# Designing a minibinder against a YceI family protein

The target is a YceI family protein from a Gemmatimonadota bacterium, possibly a single domain of it: MTATTATTATPVRTWKIDPSHSAVEFSARHLMITTVKGQFAEFDGVIGFDPASPDSGAAQVTIATSSITTRSADRDTHLRSPDFLDVEQFPSISFVSTGVEDVSADHTTFTVVGDLSIHGVTRPVRLATTFEGQGADPWGNMRAAFLATATIDRRDFGLVWNATLESGGVLVSNEIKLTLDVQAIGA

The starting binder has 86 residues: SEREFYIRYAKSFYEELKEVAKKLLDHDYEIRVKTLEELIEEYDAWIEYFKEKGVEEAVELMKEYKKMAEELYEVAKKKYEEEKNQ

Computed backbone of the complex, before any changes:
């Protein structure tokens, strides 16, 4: 139950994230040449949002860390291990919004500010967000779409592992790009 | 616009189909057959709805995805029957 999602905002229309039509993706650079991409396959969340008043919005999301997937089974195993996400100790990544800023005149772009918790460490992040529209479905439910992006430094969350370097440099970038493609159903 | 939202929403069904196709590799074919039957029915409902809304690009996308789902269904059904007959 997400009844407490309104801890910082006036109650607005509630939207439940539809994981079947959403994606939580990340990317990093490998050897500064290629991009390693991955996603989390299991997540859940609630969004408070009214197109007439985006600044009153809120979001709460929980992501299962064990659902991390890339194109490599060996990499996925390592990412789940105590060297990295340590999914046994930290089964969830969470995000809890604290505010909405920089709402555009047409109310379609804004910044969602909130606390991102990874690996037991909580840091504020800013999600550059676009409200991409809404429409009814054949069953009478209202649906909405959002695209959000952010860049984080994995070291801020204690994710400092990298390959042993004989001459310096890094094999995988510390900067992680997040892309959140969200579809939600009005509650 | 509402039309652009519907086109974007139609495209999101492709992500759902990819996940179903990946799970066929896990050999849980009974669940895959039922899931695909439900998806095909849902796609039919969306096709009619997008026709009523006049969003032809979304209609064409959903027809394409329905065809893909039907192909996956036939694969899953055949494998389920083969597994059952072991």
């Amino acid at each position: 139950m997400t009844a407490t999602t309104a801890t910082t905002a006036t109650p607005v229309r509630t939207w439940k994230i539809d994981p079947s039509h959403s994606a939580v993706e990340f990317s990093a650079r490998h050897l500064m040449i290629t991009t390693v991409k991955g996603q989390f396959a299991e997540f859940d969340g609630v969004i408070g949002f009214d197109p007439a008043s985006p600044d009153s919005g809120a979001a709460q999301v929980t992501i299962a860390t064990s659902s991390i997937t890339t194109r490599s089974a060996d990499r996925d195993t390592h990412l789940r291990s105590p060297d990295f996400l340590d999914v046994e100790q930290f089964p969830s990544i969470s995000f809890v919004s604290t505010g909405v800023e920089d709402v555009s005149a047409d109310h379609t772009t804004f910044t969602v500010v909130g606390d991102l918790s990874i690996h037991g460490v909580t840091r504020p992040v800013r999600l550059a967000t676009t409200f991409e529209g809404q429409g009814a479905d054949p069953w009478g439910n209202m649906r909405a779409a959002f695209l959000a992006t952010a860049t984080i430094d994995r070291r801020d969350f204690g994710l400092v592992w990298n390959a042993t370097l004989e001459s310096g440099g890094v094999l995988v970038s510390n900067e992680i790009k997040l892309t959140l493609d969200v579809q939600a159903i009005g509650a | 616009s509402e039309r652009e939202f519907y086109i974007r929403y139609a495209k999101s069904f492709y992500e759902e189909l990819k996940e179903v196709a990946k799970k066929l590799l896990d050999h849980d074919y009974e669940i895959r057959v039922k899931t695909l039957e439900e998806l095909i029915e849902e796609y039919d409902a969306w096709i009619e709805y997008f026709k009523e809304k006049g969003v032809e690009e979304a209609v064409e996308l959903m027809k394409e995805y329905k065809k893909m789902a039907e192909e996956l269904y036939e694969v899953a059904k055949k494998k389920y029957e083969e597994e059952k007959n072991q």

The site spans target strand residues E132 to D137, R143 to F146 and D181 to Q183, along with loop residues S20, H21, P138 and W139. The binder's first helix lies across the strands and reaches H21, while its second meets the region around P138 and W139. All structures and binding changes here are computed predictions, not experimental observations. Each mutant is made from, and compared with, the best design so far, called the baseline.

1. What does F13→N do in the binder's first helix? The mutant underperforms the baseline in silico. F13 rests against target H21, whereas with asparagine the binder cannot be placed reliably. A small polar amide is probably a poor substitute for a broad nonpolar surface beside the histidine ring.

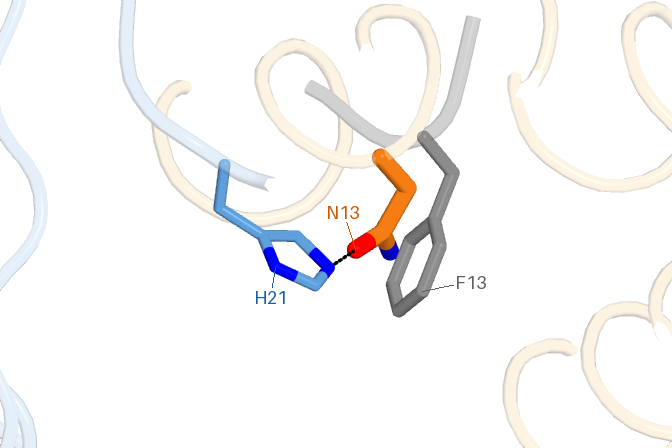
F13→N beside target H21, with the old side chain gray, the new one orange and target residues blue. Here and below, any dashes link polar atoms that lie close in one sampled model; some don't hold up in repeat predictions, and the text doesn't count them.

2. How about E16→Y, a turn further along? In silico, it underperforms. Binder E16 only grazes target S20 and H21, and the tyrosine mutant has no dependable modelled position. This edge of the site may suit an acidic side chain better than a bulky ring.

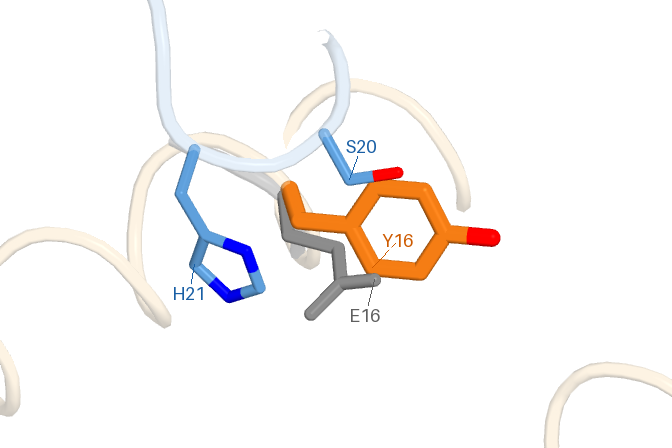
E16→Y with target S20 and H21.

3. What happens when F5→Y adds a hydroxyl near the start of that helix? The swap underperforms in silico and is dropped. Binder F5 lies on target G133, Q134, G135, R143, A144 and A145, and with tyrosine the docking becomes uncertain. The glycines and alanines plausibly form a shallow bed for a nonpolar ring, with no good partner for a hydroxyl.

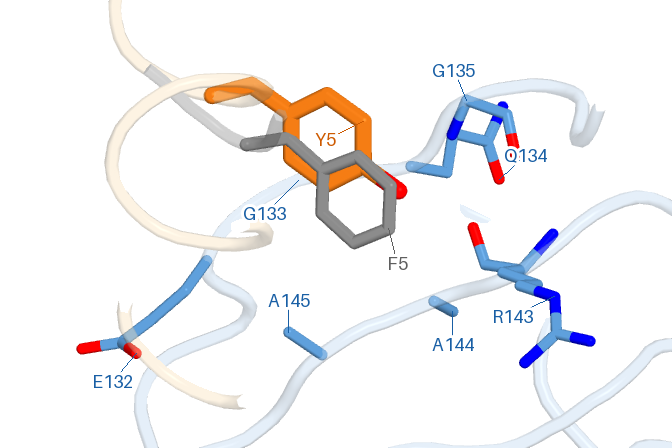
F5→Y laid onto the earlier design's pose, with target E132 to G135 and R143 to A145.

4. What comes of Y9→I, also in the first helix? This mutant outperforms the baseline by a wide margin in silico and replaces it. Y9 touched target H21, R143 and Q183 and hydrogen bonded to R143, while I9 touches only Q183. Nearby, binder S12 switches its hydrogen bond from H21 to Q183, and binder E16 gains one to H21. Removing the large ring may let the helix settle into a better fit.

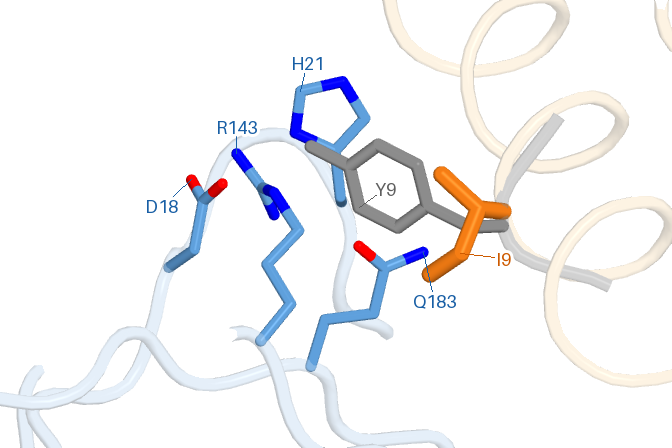
Y9→I among target D18, H21, R143 and Q183.

5. Does shortening the binder's acid with E16→D matter? The two designs perform about equally in silico, so E16 stays. Both acids hydrogen bond to target H21, which may be what counts here. Aspartate leans on H21 where glutamate leaned on S20, and binder W46 loses touch with target R143.

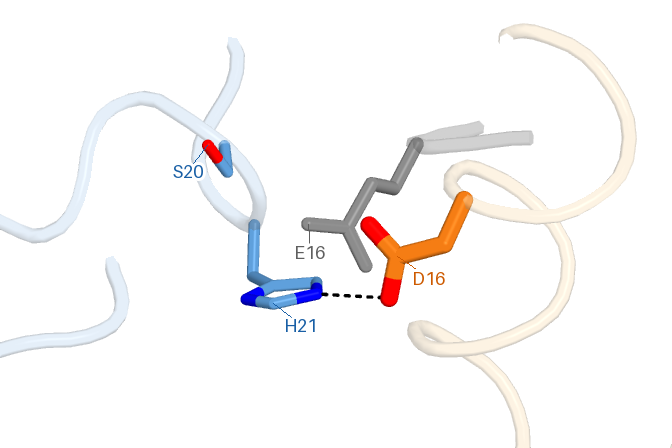
E16→D with target S20 and H21.

6. How does a different ring fare, in F5→H? It underperforms badly in silico. Phenylalanine's seat on target G133 to G135 and R143 to A145 gives way to an uncertain placement. Histidine is smaller and more polar, which suggests that being aromatic is not enough.

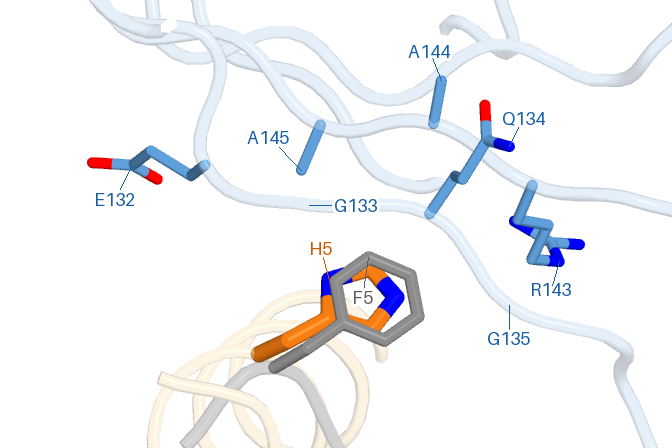
F5→H against target E132 to G135 and R143 to A145.

7. What would you expect from F13→T? The mutant underperforms heavily in silico. Threonine still touches target H21, as phenylalanine did, but binder E16 loses its hydrogen bond to that histidine. A larger nonpolar side chain may hold H21 in position, and threonine's branching near the backbone is also generally unfavorable in a helix.

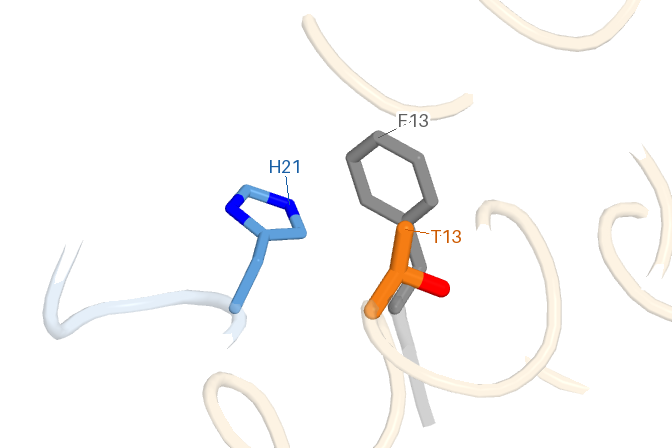
F13→T beside target H21.

8. How does F5→Y behave with I9 in place? It greatly underperforms this baseline in silico. F5 covers the same target strands as before, and tyrosine leaves no trustworthy arrangement to inspect. The swap at binder position 9 apparently makes no allowance for the hydroxyl.

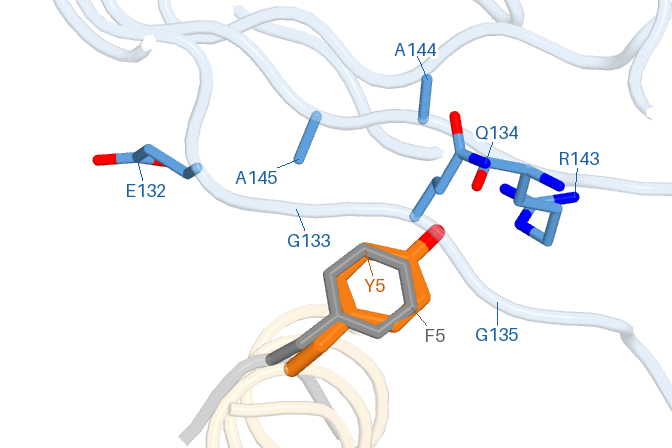
F5→Y with target E132 to G135 and R143 to A145.

9. And a positive charge, with F5→K? In silico, the lysine mutant underperforms by a long way. Its docking is unresolved, so the reason can only be inferred: a flexible chain lacks the flat face that F5 lays on the strands, and its charge could sit uneasily near target R143.

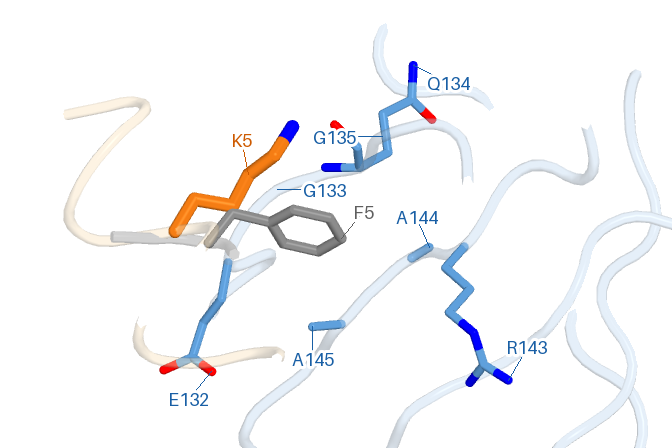
F5→K laid onto the earlier design's pose, with target E132 to G135 and R143 to A145.

10. What does Y49→F do in the binder's second helix? It outperforms the baseline in silico and is carried forward. The ring stays against target A136, D137 and P138, but the hydrogen bond to the A136 backbone disappears. The contacts alone do not explain the gain, though that bond may not repay the cost of stripping water from the hydroxyl.

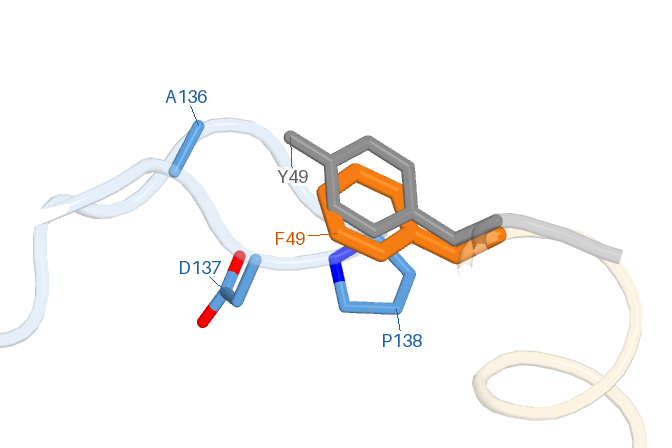
Y49→F with target A136, D137 and P138.

11. Where does F5→Y land on a baseline carrying both I9 and F49? It underperforms sharply in silico. Phenylalanine has a defined seat on the target's glycine and alanine patch, while the tyrosine mutant cannot be docked with confidence. Seeing this on three backgrounds points to a local cause.

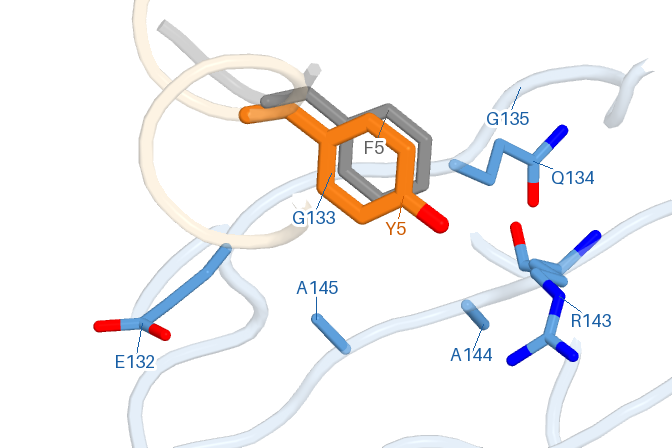
F5→Y beside target E132 to G135 and R143 to A145.

12. What follows when E42→A removes a charge from the second helix? Performance in silico is essentially unchanged, and the baseline keeps E42. Alanine meets target W139 as glutamate does, so that contact seems to need neither the acid nor a long side chain.

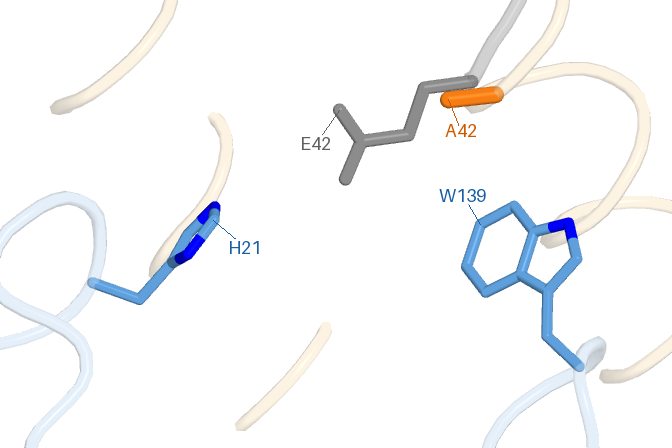
E42→A with target H21 and W139.

13. How does the first helix respond to S12→L? The mutant strongly underperforms in silico. Serine touches target H21 and hydrogen bonds to Q183, whereas leucine merely rests on Q183. Binder R8 loses its contact with target A145 and its hydrogen bond to the F146 backbone, and target H21 bonds to binder E42 in place of E16. The extra bulk probably shifts the helix, disturbing contacts on both sides.

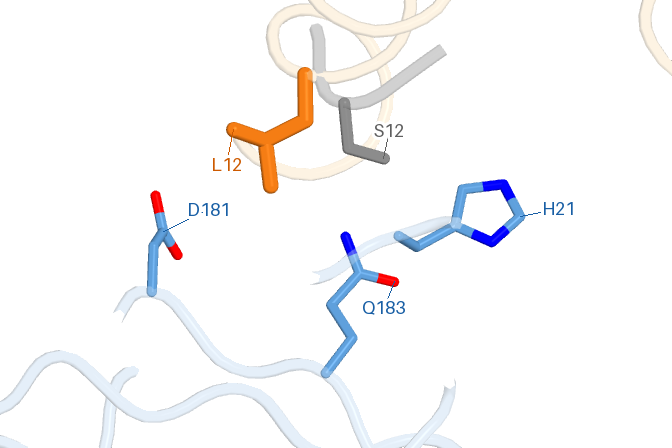
S12→L among target H21, D181 and Q183.

14. What about a neutral amide, with F5→Q? The swap underperforms severely in silico. No reliable arrangement replaces the one in which F5 spans the target strands. Glutamine is uncharged, so the likelier common thread at this position is added polarity or altered shape.

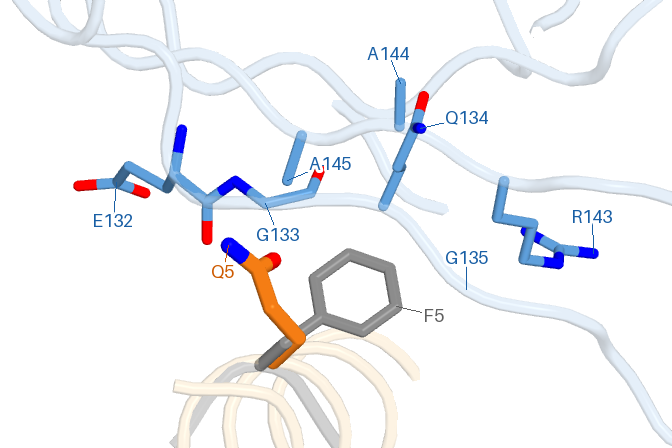
F5→Q laid onto the earlier design's pose, with target E132 to G135 and R143 to A145.

15. What is the combined effect of F13→L/E16→D/E42→S? Together they outperform the baseline in silico, and all three are kept. In the first helix, L13 preserves the contact with target H21, and D16 retains the hydrogen bond to H21 while also nestling against it. In the second, S42 touches target W139 as E42 did. A closer fit around the histidine is plausible, but no single swap can take the credit.

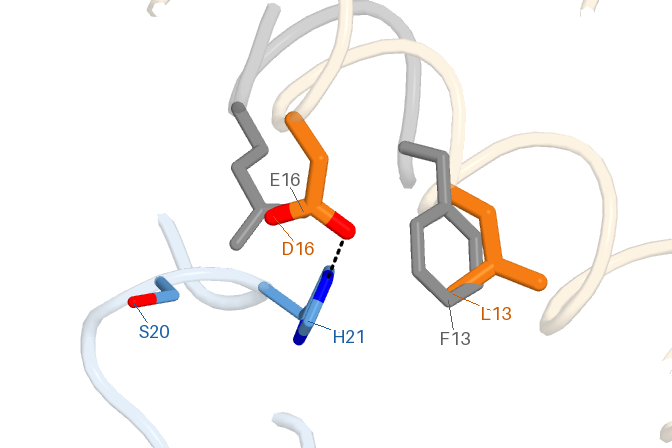
E16→D and F13→L with target S20 and H21.

16. How does I9→V/A45→V/F49→Y compare? This combination underperforms in silico and is set aside. Binder position 9 trades target Q183 for R143, while binder W46 loses its R143 contact. In the second helix, V45 reaches target P138 as well as W139, and Y49 restores the hydrogen bond to the A136 backbone. Reversing the earlier gain at position 49 may contribute, though the effects cannot be separated.

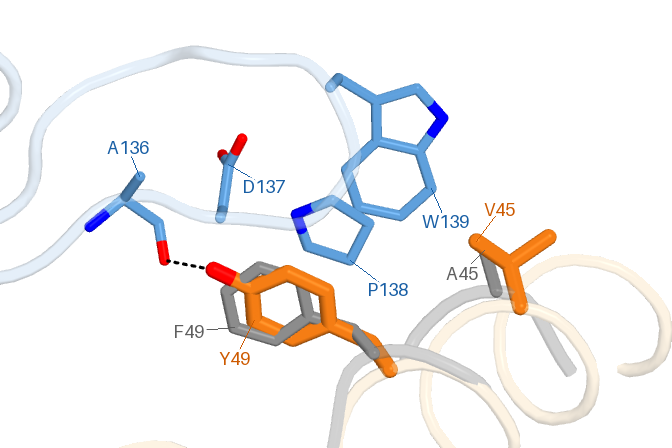
F49→Y and A45→V with target A136, D137, P138 and W139.

17. What results from R8→H/W46→Y/F49→Y? In silico it underperforms by a large margin, so the baseline stands. R8, in the first helix, forms salt bridges with target E132 and D181, touches A145 and hydrogen bonds to the F146 backbone, while histidine offers only a hydrogen bond to D181. Y46 keeps target P138 and W139 but lacks tryptophan's reach to D137 and R143. Y49 regains its bond to the target A136 backbone as binder Y6 loses its own, along with its G135 contact. Binder L13 also leaves target H21, and I9 picks up R143. The lost salt bridges and smaller ring are plausible causes, but neither is tested alone.

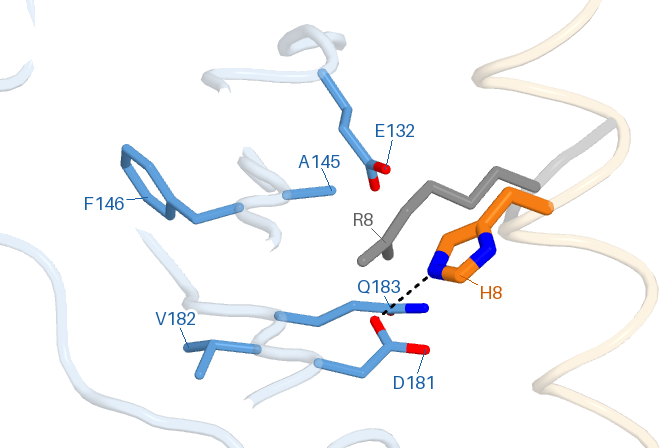
R8→H with target E132, A145, F146, D181, V182 and Q183.

The best design overall is mutant 15, which carries Y9→I/F13→L/E16→D/E42→S/Y49→F. It far outperforms the starting binder in silico, and its interface is predicted with confidence.

Its sequence is: SEREFYIRIAKSLYEDLKEVAKKLLDHDYEIRVKTLEELIESYDAWIEFFKEKGVEEAVELMKEYKKMAEELYEVAKKKYEEEKNQ

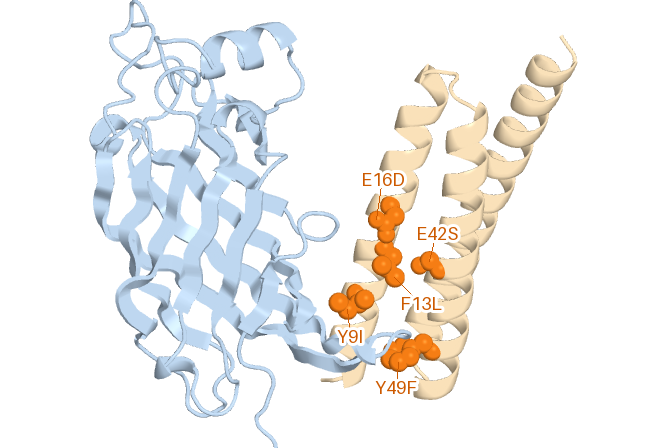
The whole final complex, with the target pale blue, the binder pale orange and side chains that differ from the start as orange spheres.

So what does this target want from a binder? In the first helix, the predictions favor phenylalanine at position 5, over the target's glycine and alanine patch, and isoleucine in place of tyrosine at 9. Around target H21 they favor a small hydrogen bonding serine at 12, a sizeable nonpolar residue at 13 and an acid of either length at 16. The best design also keeps Y6 bonded to the target backbone and R8 paired with target E132 and D181, although neither is varied alone.

In the second helix, the predictions favor phenylalanine over tyrosine at 49, with W46 retained against target D137 to W139 and R143. Position 42 appears tolerant of small side chains. They disfavor tyrosine or any of the other polar replacements tried at 5, leucine's bulk at 12, small polar residues at 13 and tyrosine at 16.